# A nanobody against the helix and strand surface of a Paenibacillus KTSC domain-containing protein

The surface that this nanobody covered on its target, a KTSC domain-containing protein from Paenibacillus, had two parts. One was a helix displaying hydrophobic side chains, with acidic residues at one end. The other was a neighbouring strand and the loop that followed it. All structures and binding effects described here were computed, not measured.

Target sequence: MKSNKKHTLTEDIHFFTAGLSGSLIIVWQEDPAGVYCEVGRGYVEAYTNKYVRVRNLQSGTKSLYSRDMTMFQTD

Starting nanobody: EVQLVESGGGLVQPGRSLTLSCAASGFTVSSAVMGWYRQAPGKQRELVAAISGSSILYADSVKGRFTISRDNAKNSIYLQMNSLRPEDTALYYCAAQRRNYPPVYWGQGTQVTVSS

Structure prediction before any mutation:
């Protein structure tokens, strides 16, 4: 039986390893009601202490997400 | 100029130990995220261990056998590899990302071969 492994990426080491390992990540942000909604899905391309740049899974476009306002999970 | 220089690889018998070193220049290891990756022939490069501040991550396949460490005075990181197995055979790379600087730097790699 496979376990469900979802890891929230909160520290630089998480973004470093996810980016270099090519891990698919799901990107979530709160809507005005406080409910987390998926706003993106893709791969970590780069990060700083404030932002993560994610390359979209299908389109290849790049989006920049604030780490303060965004939850990132490995699938 | 940033450079990462790995050393310590070699040919060893199964069950033996090796210590790999990665000497960094052009940045301070204490302010970077650093790690060891390995690539066996015909396989994708994979994480072995990473270190950032006090946080450490290991691949499941090496937990309990390998230990990553950092020596700030020598501006280096290390990988202590115990209980080596033939499947640990690979080219081992040091990787680093400086704080708030997106490019990742890689060393040239050091070969580890575990064979009878």
């Amino acid at each position: 039986m496979k376990s469900n492994k979802k890891h929230t990426l909160t520290e630089d080491i998480h973004f470093f390893t996810a980016g270099l390992s090519g891990s698919l990540i799901i990107v979530w942000q709160e809507d005005p009601a406080g409910v987390y909604c998926e706003v993106g899905r893709g791969y970590v391309e780069a990060y700083t202490n404030k932002y993560v740049r994610v390359r979209n899974l299908q389109s290849g476009t790049k989006s920049l997400y604030s780490r303060d306002m965004t939850m990132f999970q490995t699938d | 100029e940033v450079q990462l220089v790995e050393s310590g690889g070699g040919l060893v018998q199964p069950g033996r130990s090796l210590t790999l070193s990665c000497a960094a220049s052009g940045f301070t290891v204490s302010s970077a995220v650093m790690g060891w990756y390995r690539q066996a022939p015909g396989k994708q490069r994979e994480l072995v261990a990473a270190i950032s501040g006090s946080s450490i991550l290991y691949a499941d396949s090496v937990k309990g056998r390998f230990t990553i460490s950092r020596d700030n005075a020598k501006n280096s990181i290390y990988l202590q590899m115990n209980s080596l197995r033939p499947e640990d055979t690979a080219l081992y790379y040091c990787a680093a990302q400086r704080r708030n600087y997106p490019p990742v730097y890689w060393g040239q790699g050091t070969q580890v071969t575990v064979s009878s």

Residues are numbered sequentially along each chain, not by an antibody scheme. In the starting model, the binder's Val33, Ala50, Ser52, Ser55 and Leu57 gathered around Ile13 of the target helix. Its framework lay further along that helix, with Leu47 on target Thr17, and Tyr37 and Trp106 joining Val104 of CDR3 on target Leu20. Elsewhere in CDR3, Gln97 spanned target Phe16 and Tyr47, and Asn100 reached target Asn49.

## CDR3 and the target strand

Step 1 made the replacement N100G in CDR3, and the predicted strength of binding grew. Asn100 had rested against target Asn49 and hydrogen-bonded to its backbone, whereas Gly100 made a main-chain hydrogen bond with the backbone of target Tyr47. The binder's Gln97 gained a bond to the backbone of target Glu45, while its Val33 and Tyr37 met target Tyr47 and Phe16, respectively. Glycine's small size and conformational freedom probably let the loop settle against the strand. This variant became the running best.

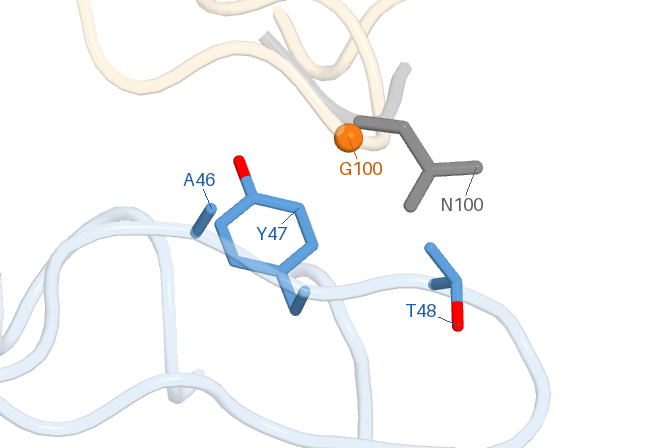
N100G, with the old binder laid onto the new pose, showing the old side chain in gray, the new residue in orange and target Ala46, Tyr47 and Thr48 in blue. Throughout, dashed lines are the polar contacts of just the one model drawn; only those that persist from model to model count as bonds in the text.

Step 2 combined S52N in CDR2 with Y101F in CDR3, and computed affinity diminished versus the running best. Ser52 had only grazed target Asp12 and Ile13, and Tyr101 had done the same at target Glu45 and Ala46. Their successors made firmer contacts, Asn52 with target Ile13 and Phe101 with target Thr48. However, the binder's Val33 lost target Asp12 and Tyr47, and its Tyr37 lost target Phe16. The local gains may have come at the cost of the wider fit, and neither replacement was kept.

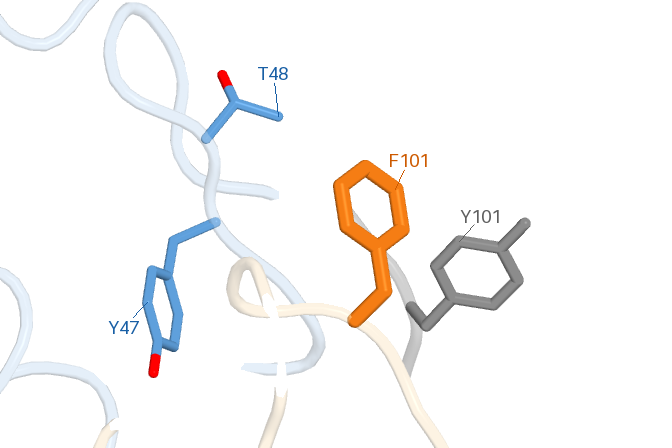
The Y101F replacement beside target Tyr47 and Thr48.

## Around target Ile13 and Phe16

Step 3 put V33A into CDR1, and with it in the sequence, predicted affinity was higher. Valine had touched target Asp12, Ile13, Phe16 and Tyr47. Alanine kept only Phe16, and the binder's Tyr37 lost its own contact with that ring. Lost contacts do not explain a gain, though the branched valine may have been slightly crowded between helix and strand. Ala33 was carried forward.

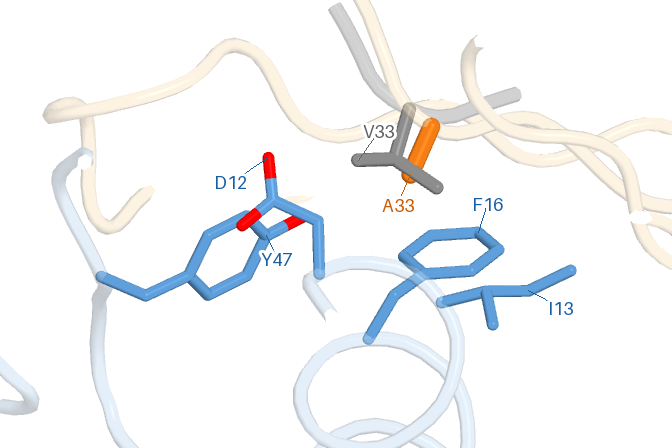
The V33A replacement among target Asp12, Ile13, Phe16 and Tyr47.

Step 4 paired A50I in CDR2 with R99Q in CDR3, which was predicted to make a far looser binder than the running best. Ala50 had sat against target Ile13 and Phe16. Arg99 had formed a salt bridge with target Asp12 and lain along target Thr48 and Asn49, close to the like charge of target Arg67. The variant could not be placed reliably, so its contacts were unknown. Crowding of the helix by isoleucine and loss of the salt bridge were both plausible causes, and the pair was dropped.

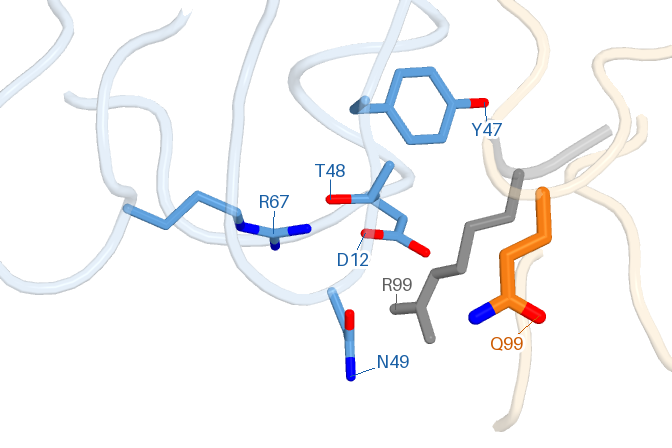
R99Q, with the variant laid onto the earlier design's pose, near target Asp12, Tyr47, Thr48, Asn49 and Arg67.

In step 5, L57I in CDR2 kept modelled binding about steady. Both isomers lay against target Ile13, which suggested that this hydrophobic contact was insensitive to where the side chain branched. The running best retained Leu57.

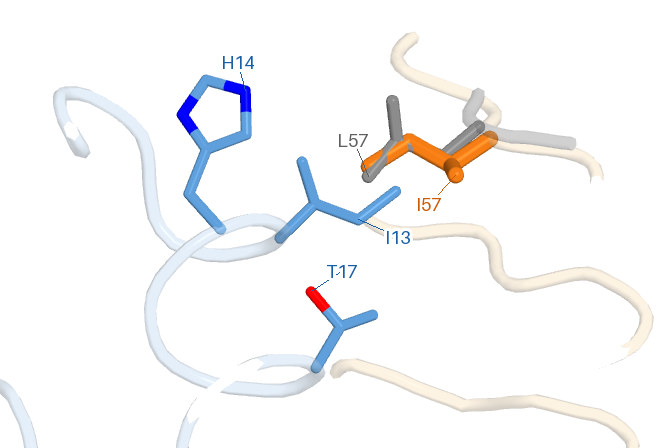
The L57I replacement with target Ile13, His14 and Thr17.

Step 6 introduced A33R in CDR1 and P102H in CDR3, and for this variant the predicted strength of binding shrank sharply. Ala33 had contacted target Phe16, and Pro102 had contacted target Ala46, but no dependable pose emerged for the new sequence. A long, charged arginine would be hard to house where alanine had outperformed valine, although the histidine could also have contributed. Both were discarded.

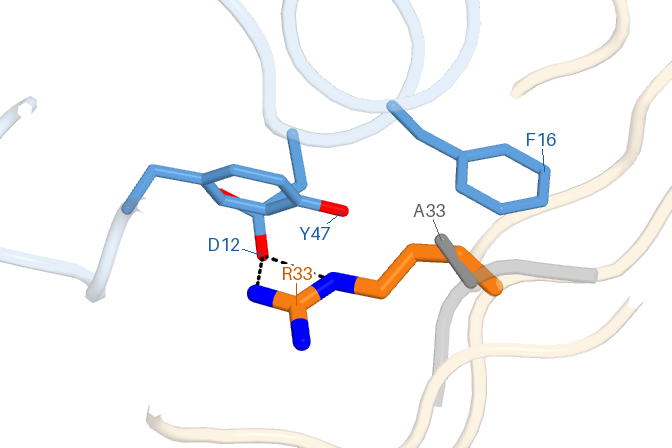
The A33R replacement with target Asp12, Phe16 and Tyr47.

## CDR2 at the acidic end of the helix

Step 7 tried S55W, and computed affinity stayed roughly at the level of the running best. Ser55 had hydrogen-bonded to target Glu11 and touched target Ile13. Tryptophan gave up the bond and lay against both residues, so the added surface may have offset the lost polar interaction. Serine stayed.

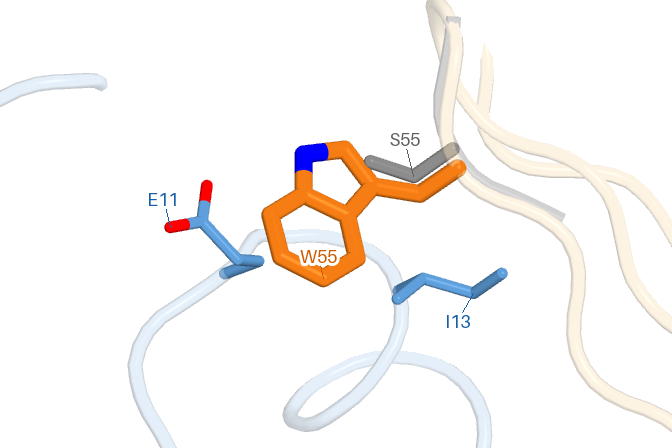
The S55W replacement next to target Glu11 and Ile13.

Step 8 made S52N on its own, and once it was in place, predicted affinity was lower. Serine and asparagine both contacted target Ile13. The binder even gained hydrogen bonds, from Tyr37 to the backbone of target Thr17 and from the backbone of Gln97 to target Tyr47, so the contacts did not account for the decline. Perhaps a larger polar group was awkward beside the hydrophobic Ile13, which would also fit step 2. The replacement was not kept.

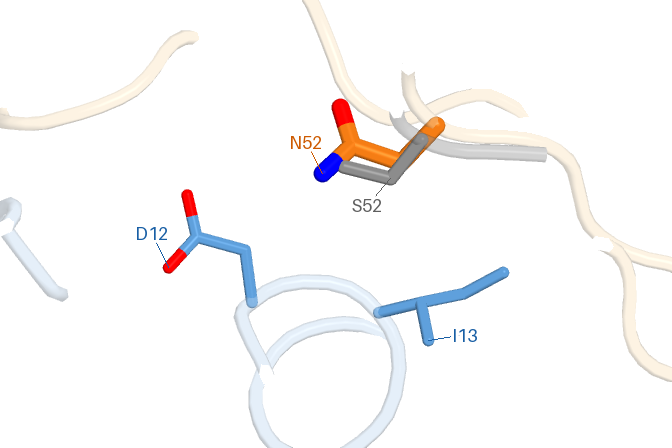
The S52N replacement next to target Asp12 and Ile13.

## CDR2 and CDR3 across helix and strand

Step 9 brought L57I together with R98E in CDR3, and the pair was predicted to make a tighter binder than the running best. Position 57 stayed on target Ile13. Arg98 had had no consistent partner on the target, and Glu98 merely brushed target Tyr47, but the neighbouring contacts changed. The binder's Gln97 now bonded to target Tyr47 through its backbone instead of its side chain, its Tyr101 settled on target Ala46 and Thr48, and its Pro102 left Ala46.

Since L57I alone had been neutral in this same background, the gain pointed to R98E, either by itself or in concert with Ile57, possibly through a change in how CDR3 sat. Both replacements entered the running best.

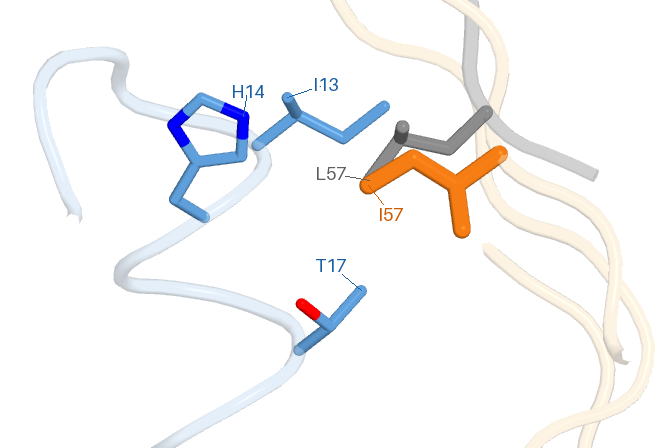
The L57I replacement facing target Ile13, His14 and Thr17.

In step 10, I51T in CDR2 together with R99Q lowered modelled binding. Position 51 only skimmed target Ile13 with either side chain. Gln99 preserved the arginine's contacts with target Asp12, Tyr47, Thr48 and Asn49, and hydrogen-bonded to Asp12 and the Asn49 backbone. Being neutral, it removed the like-charge approach to target Arg67 but also the salt bridge to Asp12. That bridge may have been worth more than the new bonds, or threonine may have weakened the nanobody's own packing beneath CDR2. The two effects could not be separated, and both replacements were left behind.

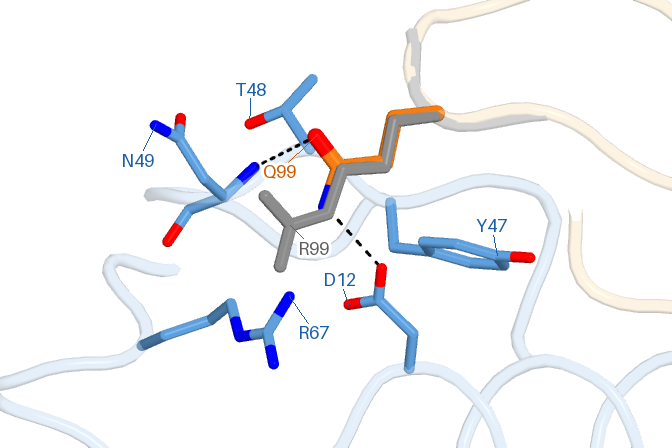
The R99Q replacement among target Asp12, Tyr47, Thr48, Asn49 and Arg67.

Step 11 made P102V in CDR3, and the computed strength of binding grew. Pro102 by then had no lasting contact with the target. Valine came only fleetingly against target Glu45 and Ala46, while the binder's Tyr101 lost Ala46, so direct contacts explained little. Exchanging proline's constrained ring for a residue comfortable in an extended backbone may have eased the loop. Val102 was carried forward.

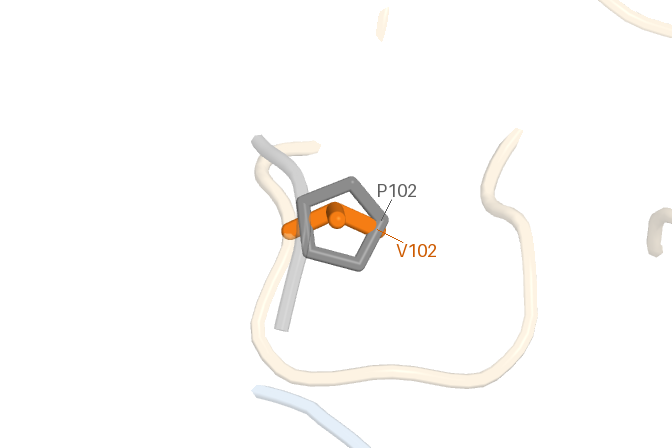
The P102V replacement, with no target residue close enough to be drawn.

## The CDR2 rim beside target Glu11 and Ile13

Step 12 combined S52W with the reversion I57L, and predicted affinity diminished greatly versus the running best. Where Ser52 had touched only target Ile13, tryptophan also reached target Asp12, Phe16 and Tyr47. Leu57 added target Thr17 to its Ile13 contact, and the binder's Tyr37 bonded to target Ser21 and the Thr17 backbone.

Meanwhile the binder's Gln97, though it regained a side-chain bond to target Tyr47, lost its packing and backbone bond there, along with its bond to the backbone of target Glu45. The indole may have wedged in and displaced CDR3 from the strand. It was the likelier culprit given step 5, but it was not tested alone. Neither replacement was kept.

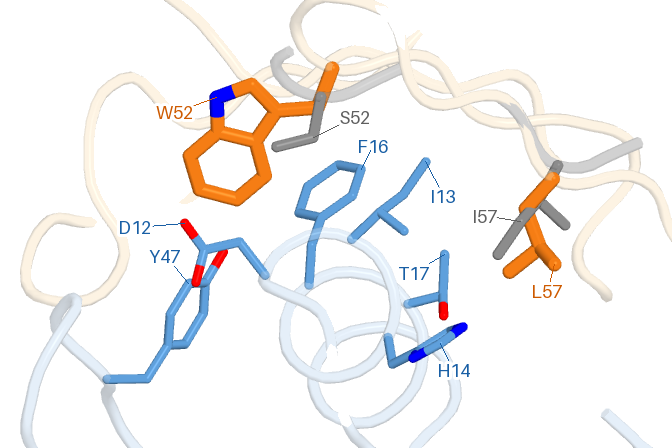
The S52W and I57L replacements with target Asp12, Ile13, His14, Phe16, Thr17 and Tyr47.

In step 13, S55D left computed binding about where it was. Aspartate maintained the contact with target Ile13 but exchanged serine's hydrogen bond to target Glu11 for a nearby like charge. Solvent at this edge of the interface may have softened the repulsion. The running best was unchanged.

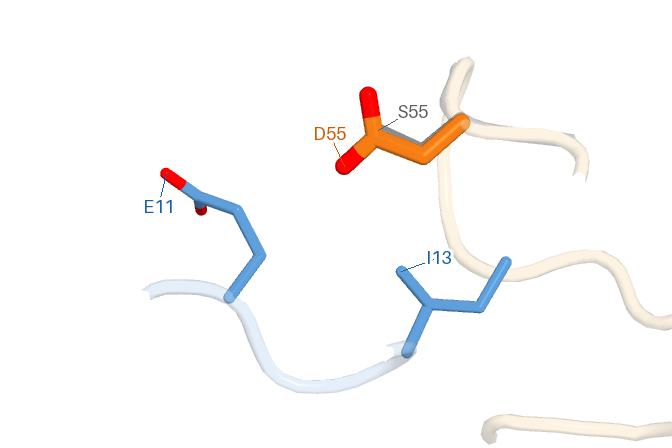
The S55D replacement beside target Glu11 and Ile13.

Step 14 tried S55Y, and the predicted strength of binding shrank. Tyrosine still hydrogen-bonded to target Glu11 and lay against both Glu11 and Ile13. Further away, the binder's Gln97 lost its backbone bond to target Tyr47, and its Arg99 lost packing against target Asp12 and Tyr47. Bulk alone was a poor explanation, because tryptophan had been tolerated in an earlier background, so the cost more likely lay in those CDR3 losses. Ser55 remained.

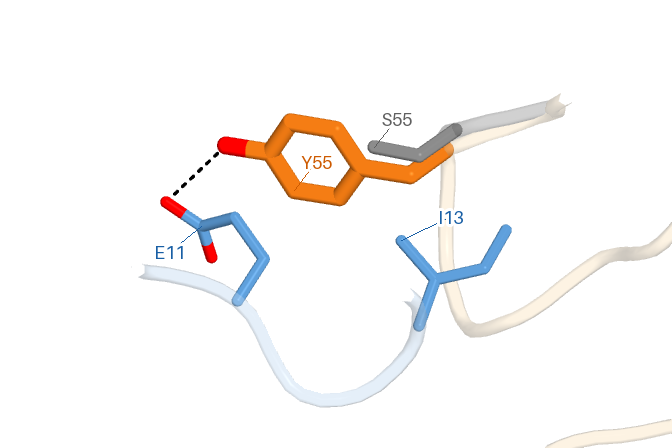
The S55Y replacement with target Glu11 and Ile13.

Step 15 introduced S52G, and with it in the sequence, expected affinity was essentially unchanged. Glycine scarcely reached target Ile13, which serine had contacted, and the binder's Ala50 slipped off target Phe16. The serine side chain therefore seemed dispensable, with smallness mattering more than the hydroxyl. The running best kept Ser52.

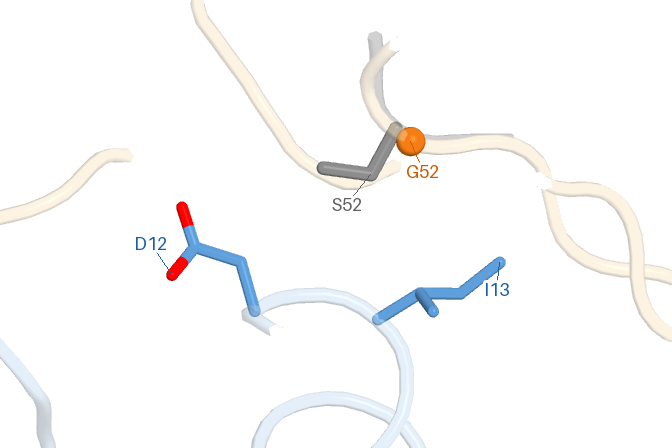
The S52G replacement near target Asp12 and Ile13.

Step 16 made I51W, which was predicted to give a looser binder than the running best. Both residues were only marginally in contact with target Ile13, so the interface offered no explanation. This position usually points into a nanobody's own core, where tryptophan could have disturbed the support for CDR2. Ile51 was retained.

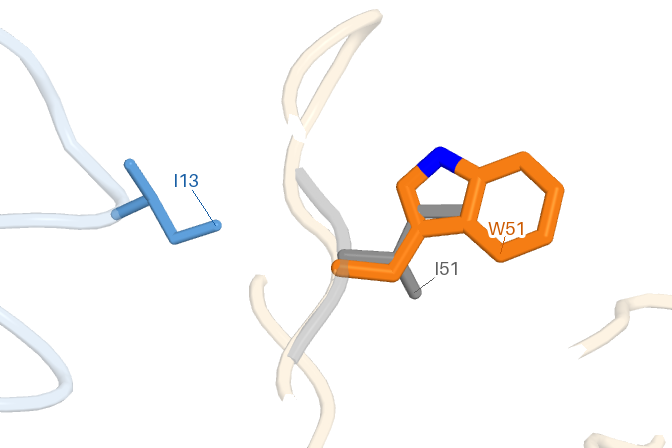
The I51W replacement with target Ile13.

## The interface as a whole

The best design overall was the one from step 11, carrying V33A, L57I, R98E, N100G and P102V. It was predicted to bind far better than the starting nanobody, and its interface was modelled with confidence.

Final nanobody: EVQLVESGGGLVQPGRSLTLSCAASGFTVSSAAMGWYRQAPGKQRELVAAISGSSIIYADSVKGRFTISRDNAKNSIYLQMNSLRPEDTALYYCAAQERGYVPVYWGQGTQVTVSS

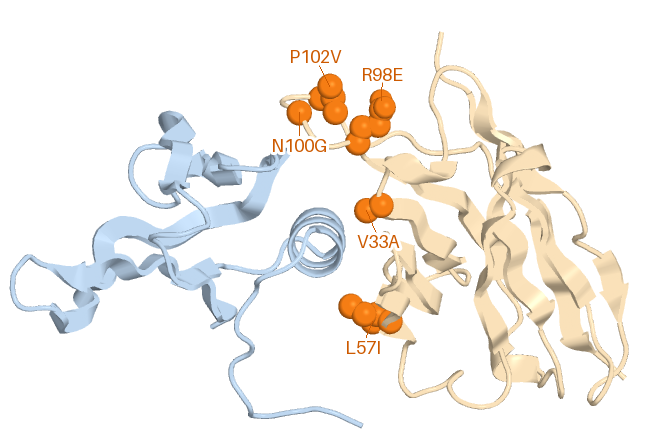
The whole final complex, with the target in pale blue, the binder in pale orange and the side chains that differ from the start as orange spheres.

Along the helix, the predictions favored small binder residues around target Ile13 and Phe16: alanine at 33 and 50, and serine or glycine at 52, flanked by an aliphatic side chain at 57. Ser55 supplied a hydrogen bond to target Glu11 that could be given up without evident cost. The binder's Leu47 covered target Thr17, and its Tyr37, Val104 and Trp106 covered target Leu20, although none of these four was varied.

Along the strand, the predictions favored a CDR3 held by backbone hydrogen bonds, from Gln97 to target Glu45 and Tyr47 and from Gly100 to target Tyr47. The binder's Arg99 paired with target Asp12, and its Tyr101 lay on target Thr48, Arg53 and Leu64. Val102, and Glu98 in company with Ile57, were preferred despite hardly meeting the target, perhaps for their effect on loop shape.

The single replacements to avoid, on these predictions, were asparagine at 52, tyrosine at 55 and tryptophan at 51. Large side chains at 33, 50 or 52 accompanied the steepest losses, and both variants lacking Arg99 fared worse, though all of that evidence came from paired replacements. Overall, the models favored leaving room for the target's protruding helix side chains while keeping CDR3 close against the strand.